The target is a nuclear transport factor 2 family protein from Noviherbaspirillum.

Target sequence: MYGFELCRQYQDAINKGNLEQIMTLFAENASVSAPLTGRSTARKFHEWLFGTTKETITRLRCVFQSLDNNASLAMQLHYTWILNNGKTLEFDGVMIFEFSADRKTISKLTIIYDTEPIRTHVSQHALAAIR

Starting antibody Fv, with heavy (HC) and light (LC) chains each numbered sequentially: VH: EVKLHQSGAELVNPGASVKISCKAPGYTIANNYMEWVKQRPGHGLEWIGEINMKKGVTNYNEKFKDKATFTADTSSNTAYMQLSSLTSDDSAVYYCAKKRARYWGQGTTVTVSS VL: DIELTQSPSSMYASLGERVTITCKASQDISIKLNWFQQKPGKSPKTLIYHATNLGDGVPSRFSGSGSGQDYSLIISSLEFEDMGIYYCLQYHDNPLTFGGGTKLELK

Folding the sequences together gives this model.
Amino acid sequence: MYGFELCRQYQDAINKGNLEQIMTLFAENASVSAPLTGRSTARKFHEWLFGTTKETITRLRCVFQSLDNNASLAMQLHYTWILNNGKTLEFDGVMIFEFSADRKTISKLTIIYDTEPIRTHVSQHALAAIR
Amino acid sequence: EVKLHQSGAELVNPGASVKISCKAPGYTIANNYMEWVKQRPGHGLEWIGEINMKKGVTNYNEKFKDKATFTADTSSNTAYMQLSSLTSDDSAVYYCAKKRARYWGQGTTVTVSS
Amino acid sequence: DIELTQSPSSMYASLGERVTITCKASQDISIKLNWFQQKPGKSPKTLIYHATNLGDGVPSRFSGSGSGQDYSLIISSLEFEDMGIYYCLQYHDNPLTFGGGTKLELK
């Protein structure tokens, strides 16, 4: 399965909260498109995530591969966010990975989840910080 | 792996104060909090509290509010815990920890002489 | 404060045996539980975080399970190096609280 090991490394790096390890997995101009933040650089997105949460933990539920020859991968994940005010949010979501031509880095990450149970708890500063 | 390095063992007199340090790695870790835990011989573990190493915000376990004071030096990635008005009940091994006690320092033994 | 009750408080087991240690919380902690091992004179070493996630460098014979109030640490095939004291801890609410420990000894 193309890129699966890279996606697992990304999940591990997220669970460790190691920003510099995360950045080694992304191509130089890679982007992240996510709820609440829209499209941003990989560095800006992860800085927002780790600034917004005291703890971020993901648990893998399932992995999907695209049927097309340019294999995209999707991970169905369970998120636990512990916010800086101590509030805990739990929700499911999907991460969709696109890879560089040499398949050694992530070129684009698309994150999808329902924002309704989350928005009121993270909306005041974090949304203003990212374009 | 995250490696937390604590200051060495302390032998102190009753009524004195002691300050323990804990140095974190220089790279960014998502959780900016440093936590402190007490372990007495033959007793359980007790969470003392935490400090945000960048913002200085503290949260104390009520049991330790008048015993422990947390500070941090962002430039050296070092957190400090000061224990005041020491008694024999304060003799323990003290750990620093990160990521909700996922990563642990090596421990600092404090012995309060009688 | 959330209380954690570990069972058993101590046990003997043989090499190769499957070992199960349990931790019961006084309320639903939504899988916000770690397991760690402590050997005499040593600092804690996390084995399992977030109820089921294997810690760095931890052998695959360790696993965690559970939800709600009931959690288990499982060693699928006991090895000599697994002797020590095992603790659970919860991070659902402050203060963080710890189980009383389970001492695991070779039979």
């Amino acid at each position: 399965m193309y890129g699966f090991e890279l996606c697992r490394q990304y999940q591990d790096a997220i669970n460790k909260g190691n920003l510099e390890q995360i950045m080694t997995l992304f191509a130089e101009n890679a982007s992240v498109s996510a709820p609440l933040t829209g499209r941003s650089t990989a560095r800006k997105f992860h800085e927002w995530l780790f600034g917004t949460t005291k703890e971020t933990i993901t648990r893998l539920r399932c992995v999907f591969q695209s049927l097309d020859n340019n294999a995209s991968l999707a991970m169905q994940l369970h998120y636990t966010w512990i916010l800086n005010n101590g509030k805990t949010l739990e929700f499911d979501g999907v991460m969709i990975f696109e890879f560089s031509a040499d398949r050694k880095t992530i070129s684009k990450l698309t994150i999808i989840y329902d924002t309704e149970p989350i928005r009121t708890h993270v909306s005041q500063h974090a949304l203003a910080a990212i374009r | 792996e995250v490696k937390l390095h604590q200051s060495g063992a302390e032998l102190v007199n009753p009524g004195a104060s002691v300050k323990i340090s804990c140095k974190a790695p220089g790279y960014t870790i998502a959780n900016n909090y440093m936590e402190w835990v007490k372990q007495r011989p033959g007793h359980g573990l007790e969470w003392i509290g935490e400090i945000n190493m960048k913002k200085g915000v503290t949260n104390y376990n009520e049991k330790f509010k008048d015993k422990a004071t947390f500070t941090a030096d962002t430039s050296s990635n070092t957190a400090y815990m000061q224990l005041s008005s020491l008694t024999s009940d304060d003799s323990a091994v003290y750990y620093c920890a990160k990521k909700r006690a996922r990563y642990w320092g090596q421990g600092t033994t404090v012995t309060v002489s009688s | 404060d959330i209380e954690l009750t570990q069972s058993p408080s101590s046990m003997y087991a043989s090499l190769g045996e499957r070992v199960t240690i349990t931790c019961k919380a006084s309320q639903d902690i939504s899988i916000k539980l770690n397991w760690f091992q402590q050997k005499p004179g040593k600092s804690p070493k996390t084995l399992i975080y977030h109820a089921t996630n294997l810690g760095d460098g931890v052998p695959s014979r360790f696993s965690g399970s559970g939800s709600g109030q009931d959690y288990s640490l499982i060693i699928s095939s006991l090895e000599f190096e697994d002797m020590g004291i095992y603790y659970c801890l919860q991070y659902h609410d402050n203060p963080l609280t710890f189980g009383g420990g389970t001492k695991l000894e070779l039979k």

All structures and effects on binding described here come from computation, not experiment.

Problem: In round 1, how does HC Y103F/LC Y91R, in CDR-H3 and CDR-L3, affect the starting design?

Solution: Predicted affinity decreases. The changes remove a hydroxyl and swap an aromatic ring for a positive charge, but neither design docks reliably, so contacts offer no explanation. The starting design remains the current lead.

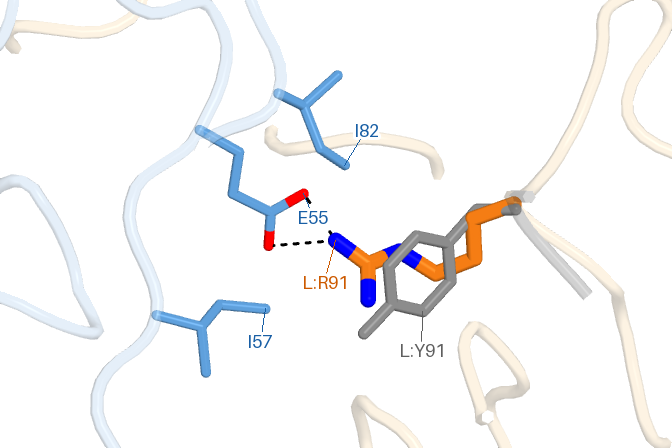
LC Y91R near target Glu55, Ile57 and Ile82, with the old side chain gray, the new one orange and target residues blue. Only one of the repeated predictions is pictured each time, with dashes for its possible hydrogen bonds; only those that persist from model to model count as bonds in the text.

Problem: What does HC Y27F, in CDR-H1, do in round 2?

Solution: Predicted affinity is about the same. Phe27 rests against target Asn18, but the current lead has no dependable pose for comparison. The change is not kept.

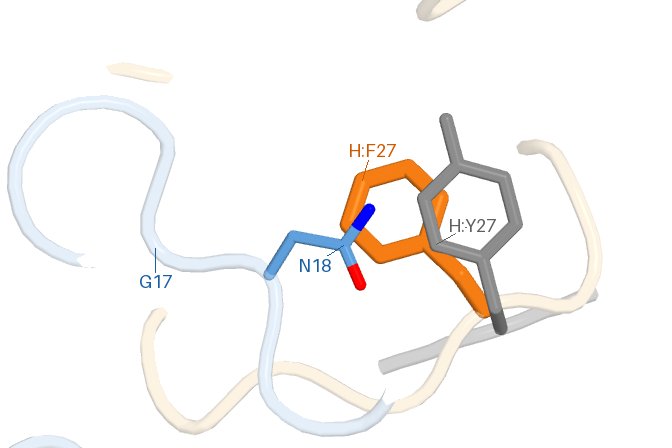
HC Y27F near target Gly17 and Asn18.

Problem: How does LC K32R/D56N, in CDR-L1 and CDR-L2, fare in round 3?

Solution: The predicted effect is negative, and the pair is dropped. One positive side chain grows and a negative charge disappears, but the pose stays uncertain and the cause unknown.

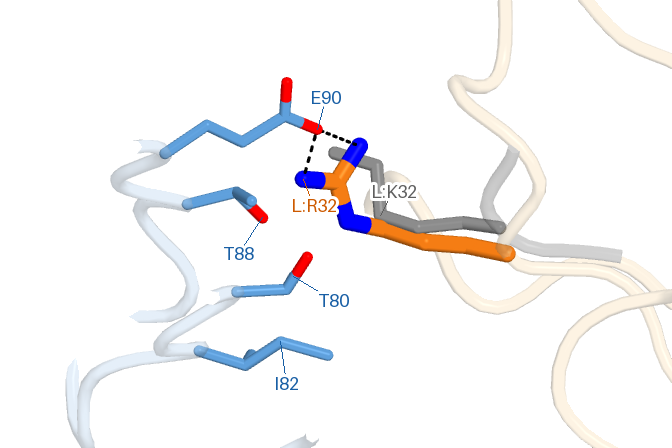
LC K32R near target Thr80, Ile82, Thr88 and Glu90.

Problem: What follows from LC Y49G/N53V, in the framework and CDR-L2, in round 4?

Solution: Predicted affinity falls, so the current lead stands. An aromatic ring and a polar amide are removed, with no trustworthy pose to show which matters.

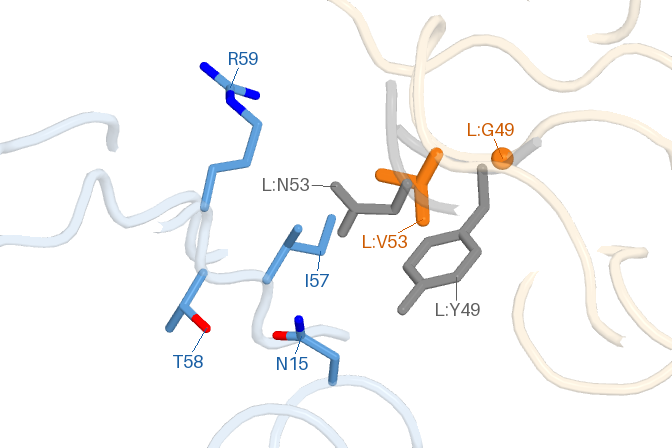
LC Y49G/N53V near target Asn15, Ile57, Thr58 and Arg59.

Problem: What happens with HC Y33G/LC I31D, in CDR-H1 and CDR-L1, in round 5?

Solution: The pair has a negative predicted effect and is discarded. Both changes remove hydrophobic surface, though the unresolved pose leaves their roles unclear.

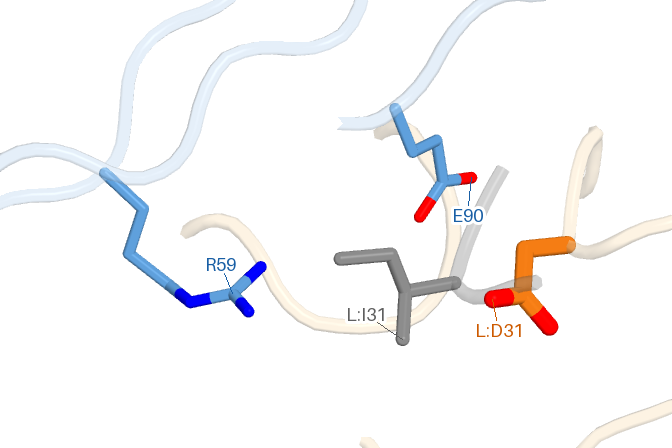
LC I31D near target Arg59 and Glu90.

Problem: How does HC Y33W, in CDR-H1, fare in round 6?

Solution: Predicted affinity increases greatly, and this becomes the current lead. Where docking was uncertain, Trp33 now lies against target Lys54 and Asn84 and hydrogen-bonds to Asn84. The indole probably suits this spot by combining a broad face for the lysine's aliphatic stem with a hydrogen-bond donor.

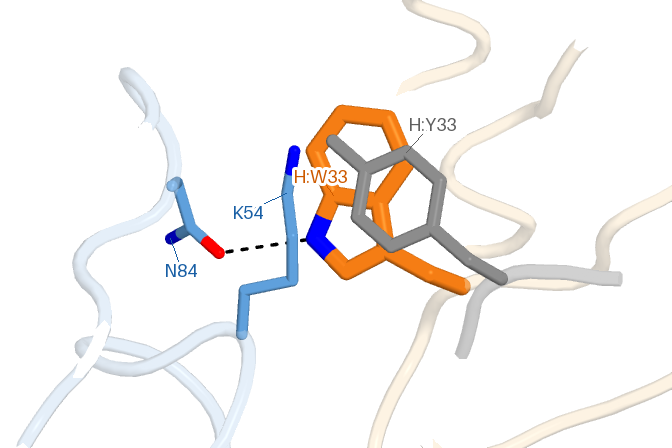
HC Y33W near target Lys54 and Asn84.

Problem: What does HC N32H/K99M, in CDR-H1 and CDR-H3, do in round 7?

Solution: Predicted affinity decreases sharply, and the pair is dropped. Lys99 forms a salt bridge with target Glu55, whereas neutral Met99 only packs against Glu55 and Lys16. His32 loses Asn32's faint contact with target Phe50 and Gly51, and HC Tyr27 leaves target Glu20. The missing charge pair is a plausible cause, but is not tested separately.

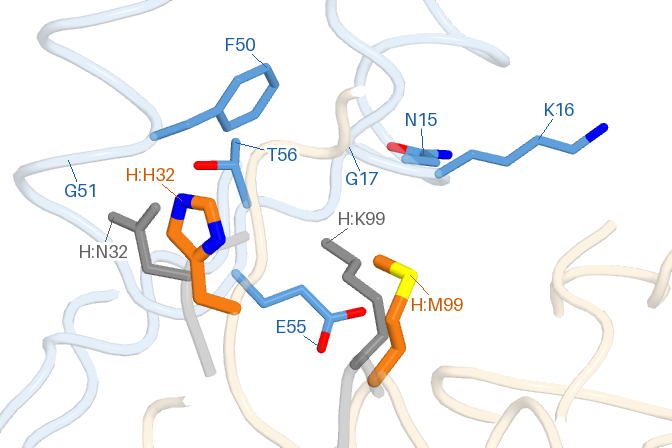
HC N32H/K99M near target Lys16, Phe50, Gly51 and Glu55.

Problem: What follows from HC R100D, in CDR-H3, in round 8?

Solution: The predicted effect is strongly negative, so Arg100 stays. Arginine packs against target Lys54 despite their like charges. Aspartate forms a salt bridge with that lysine but sits near negative Glu55. Although HC Ala30 and Asn31 gain contacts, HC Trp33 loses its packing and hydrogen bond with target Asn84. That loss and the repulsion probably outweigh the new bridge.

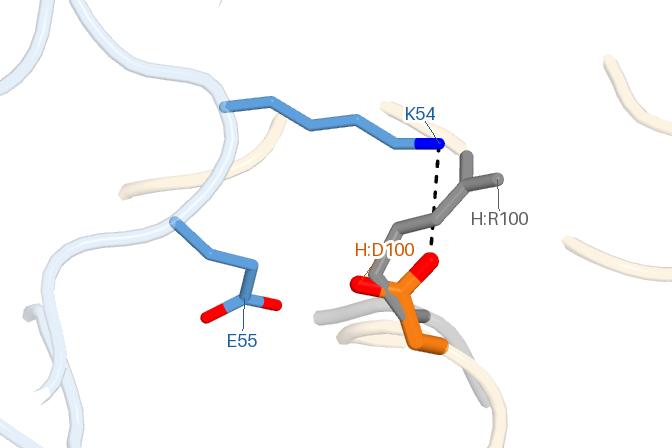
HC R100D near target Lys54 and Glu55.

Problem: How does HC N31S, in CDR-H1, fare in round 9?

Solution: Predicted affinity increases, and the change joins the current lead. Asn31 hydrogen-bonds to the backbone of target Lys54, while the smaller Ser31 only grazes that residue. These contacts do not explain the gain.

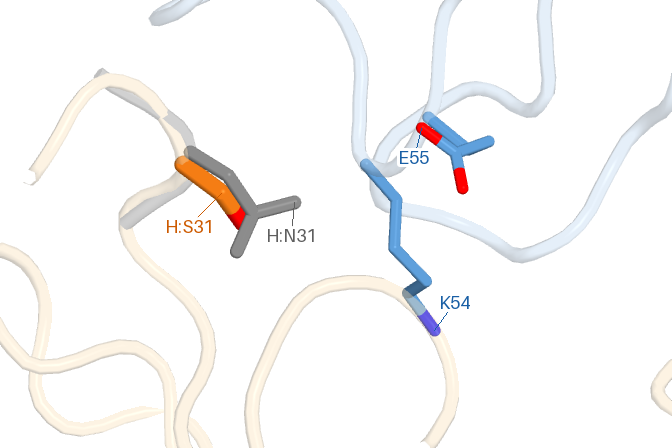
HC N31S near target Lys54 and Glu55.

Problem: What happens with HC R102K, in CDR-H3, in round 10?

Solution: A large decrease in predicted affinity leaves the current lead in place. Lysine keeps arginine's salt bridge with target Glu55 and its hydrogen bond to the Asn15 backbone. LC Asp56 stops packing against target Lys16, which hardly accounts for so large an effect.

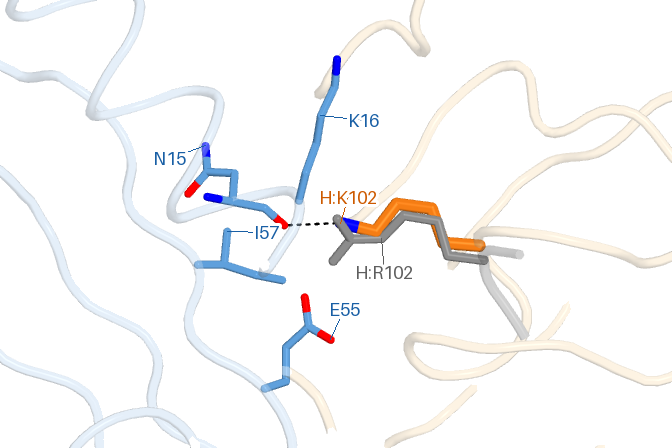
HC R102K near target Asn15, Lys16 and Glu55.

Problem: What does HC S31R/LC D56E, in CDR-H1 and CDR-L2, do in round 11?

Solution: The predicted effect is strongly negative, and neither change is kept. Beforehand, Ser31 brushes target Lys54, and Asp56 forms a salt bridge with target Lys16 while lying near Asp12. Afterwards, the pose is unreliable. Arginine may crowd or repel Lys54, or the longer glutamate may fit poorly between the opposite charges.

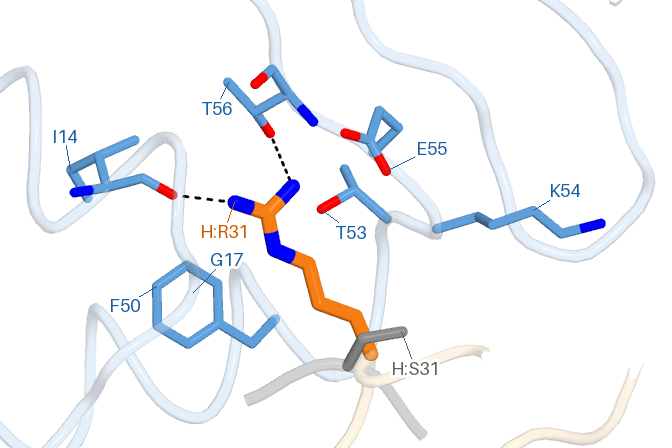
HC S31R near target Phe50, Lys54 and Glu55.

Problem: How does HC R102K/LC N53F, in CDR-H3 and CDR-L2, fare in round 12?

Solution: Predicted affinity increases, and both changes enter the current lead. Lys102 again preserves arginine's bonds. Asn53 only skims target Asn15 and Ile57 to Arg59, whereas Phe53 packs against Ile57 and Arg59. HC Tyr103 and LC Tyr49 gain contacts with target Lys16, while LC His50 loses a hydrogen bond to target Thr80. Since R102K alone is unfavorable, the gain probably comes from phenylalanine covering nonpolar surface on this strand.

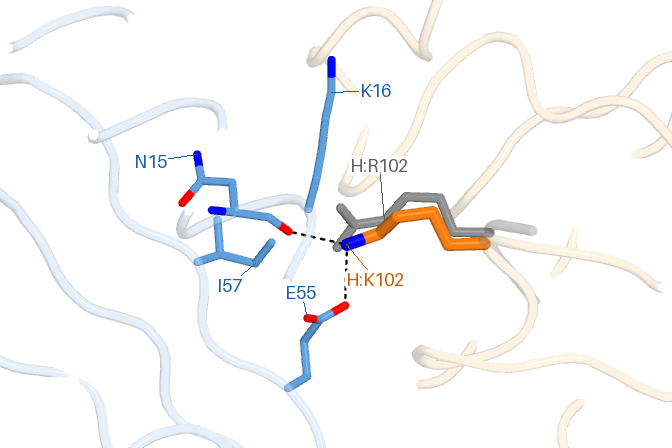
HC R102K near target Asn15, Glu55 and Ile57.

Problem: What follows from HC N32G/N59G, in CDR-H1 and CDR-H2, in round 13?

Solution: Predicted affinity goes down, and the pair is set aside. The asparagines lightly touch target Gly51 and Lys54, respectively, while the glycines make no lasting contact. HC Ala30 also loses its backbone hydrogen bond with target Gly17, perhaps because glycine loosens the loop.

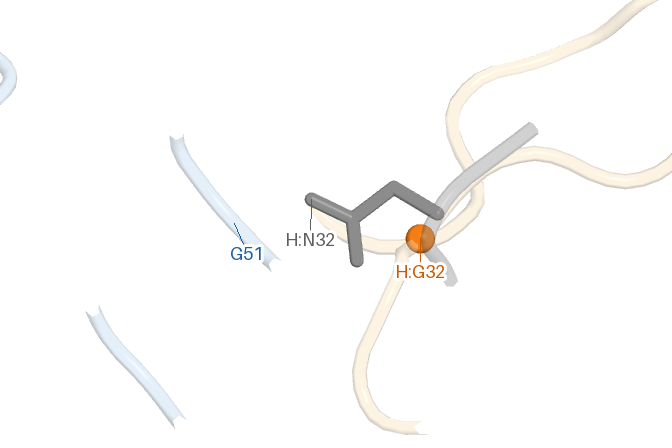
HC N32G near target Gly51.

Problem: What happens with HC Y103L/LC Y49S, in CDR-H3 and the framework, in round 14?

Solution: Predicted affinity decreases steeply, so both tyrosines stay. Tyr103 hydrogen-bonds to the backbone of target Lys16, and Tyr49 packs against target Asn15, Lys16 and Ile57. The variant no longer docks convincingly, suggesting that at least one tyrosine anchors this region.

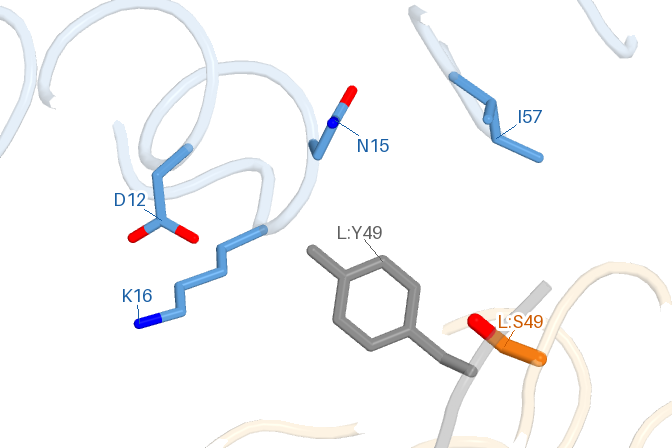
LC Y49S near target Asn15, Lys16 and Ile57.

Problem: What does LC T52D/L54F, both in CDR-L2, do in round 15?

Solution: The predicted effect is positive, and the pair is carried into the current lead. Thr52's hydrogen bond to target Arg59 becomes a salt bridge from Asp52. Phe54, like Leu54, scarcely reaches target Lys16, and HC Lys102 loses its hydrogen bond to target Asn15. The new charge pair is the likelier contributor, though neither change is tried alone.

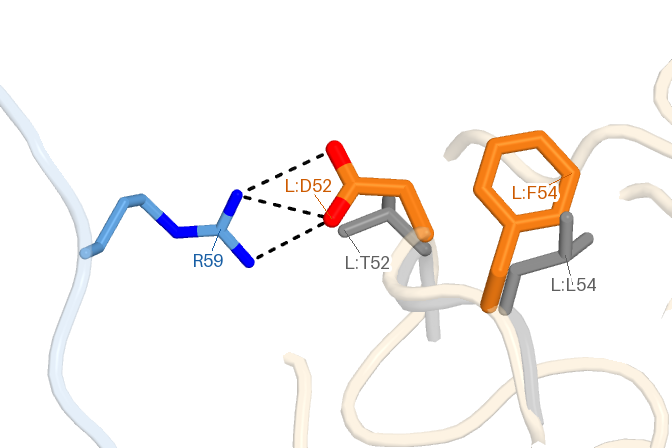
LC T52D/L54F near target Arg59.

Problem: How does HC N32H/LC K32F, in CDR-H1 and CDR-L1, fare in round 16?

Solution: Predicted affinity decreases, and the current lead is retained. His32 packs against target Gly51, which Asn32 only brushes. Phe32 trades Lys32's hydrogen bond to target Thr88 for packing against Thr80, Ile82 and Thr88. HC Lys99 gains contact with target Gly17, but LC His50 leaves Thr80. The added packing apparently fails to offset the losses.

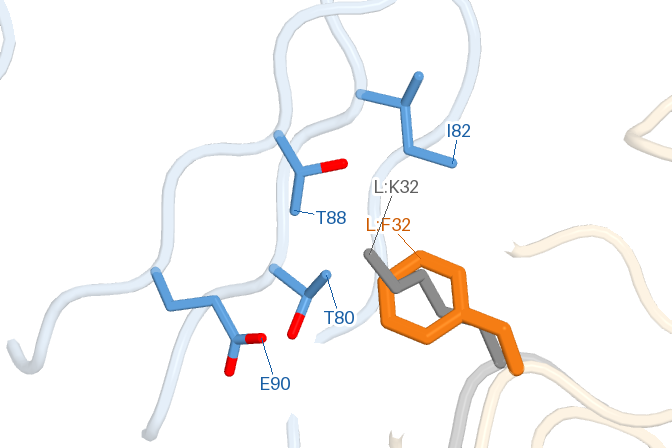
LC K32F near target Thr80, Ile82 and Thr88.

Problem: What follows from HC K99V/LC K32F, in CDR-H3 and CDR-L1, in round 17?

Solution: The predicted effect is negative, and the pair is dropped. Val99 gives up the salt bridge with target Glu55 and merely grazes Lys16. Phe32 again exchanges the Thr88 hydrogen bond for packing on target Thr80 and Ile82. LC Tyr91 gains contact with Glu55, while LC His50 leaves Thr80. Either lost polar interaction could explain the decrease.

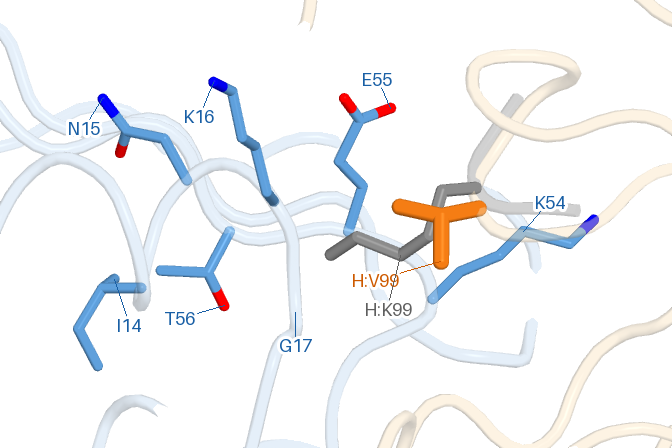
HC K99V near target Lys16 and Glu55.

The best design overall comes from round 15. It carries HC N31S/Y33W/R102K and LC T52D/N53F/L54F, with a confidently modelled interface and far higher predicted affinity than the start.

Final sequence: VH: EVKLHQSGAELVNPGASVKISCKAPGYTIASNWMEWVKQRPGHGLEWIGEINMKKGVTNYNEKFKDKATFTADTSSNTAYMQLSSLTSDDSAVYYCAKKRAKYWGQGTTVTVSS VL: DIELTQSPSSMYASLGERVTITCKASQDISIKLNWFQQKPGKSPKTLIYHADFFGDGVPSRFSGSGSGQDYSLIISSLEFEDMGIYYCLQYHDNPLTFGGGTKLELK

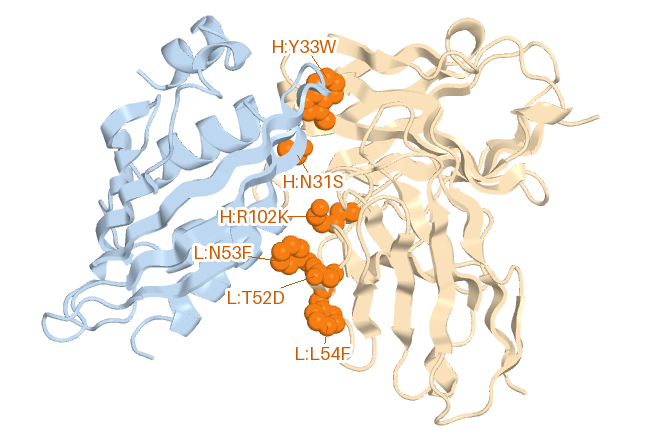
The final complex, with the target pale blue, the binder pale orange and side chains that differ from the start as orange spheres.

The predictions favor aromatic packing surrounded by matched charges. Tryptophan at HC 33, against target Lys54 and Asn84, has the clearest support. LC Phe53 covers target Ile57 and Arg59, while LC Tyr49 and HC Tyr103 engage target Lys16. HC Tyr27 and Ala30 add backbone hydrogen bonds to target Glu20 and Gly17.

Around target Glu55, the modelled interface favors positive side chains at HC 99, 100 and 102, with lysine at 102 succeeding only alongside LC Phe53. Acidic HC Glu50, LC Asp52 and LC Asp56 pair with target Lys54, Arg59 and Lys16, respectively. A small serine suits HC 31.

The predictions disfavor aspartate at HC 100, despite its salt bridge. With less certainty, because these changes come in pairs, they also argue against replacing HC Lys99 or LC Lys32 with hydrophobic residues, HC Asn32 with histidine or glycine, HC Ser31 with arginine, or LC Tyr49 and HC Tyr103 with nonaromatic residues.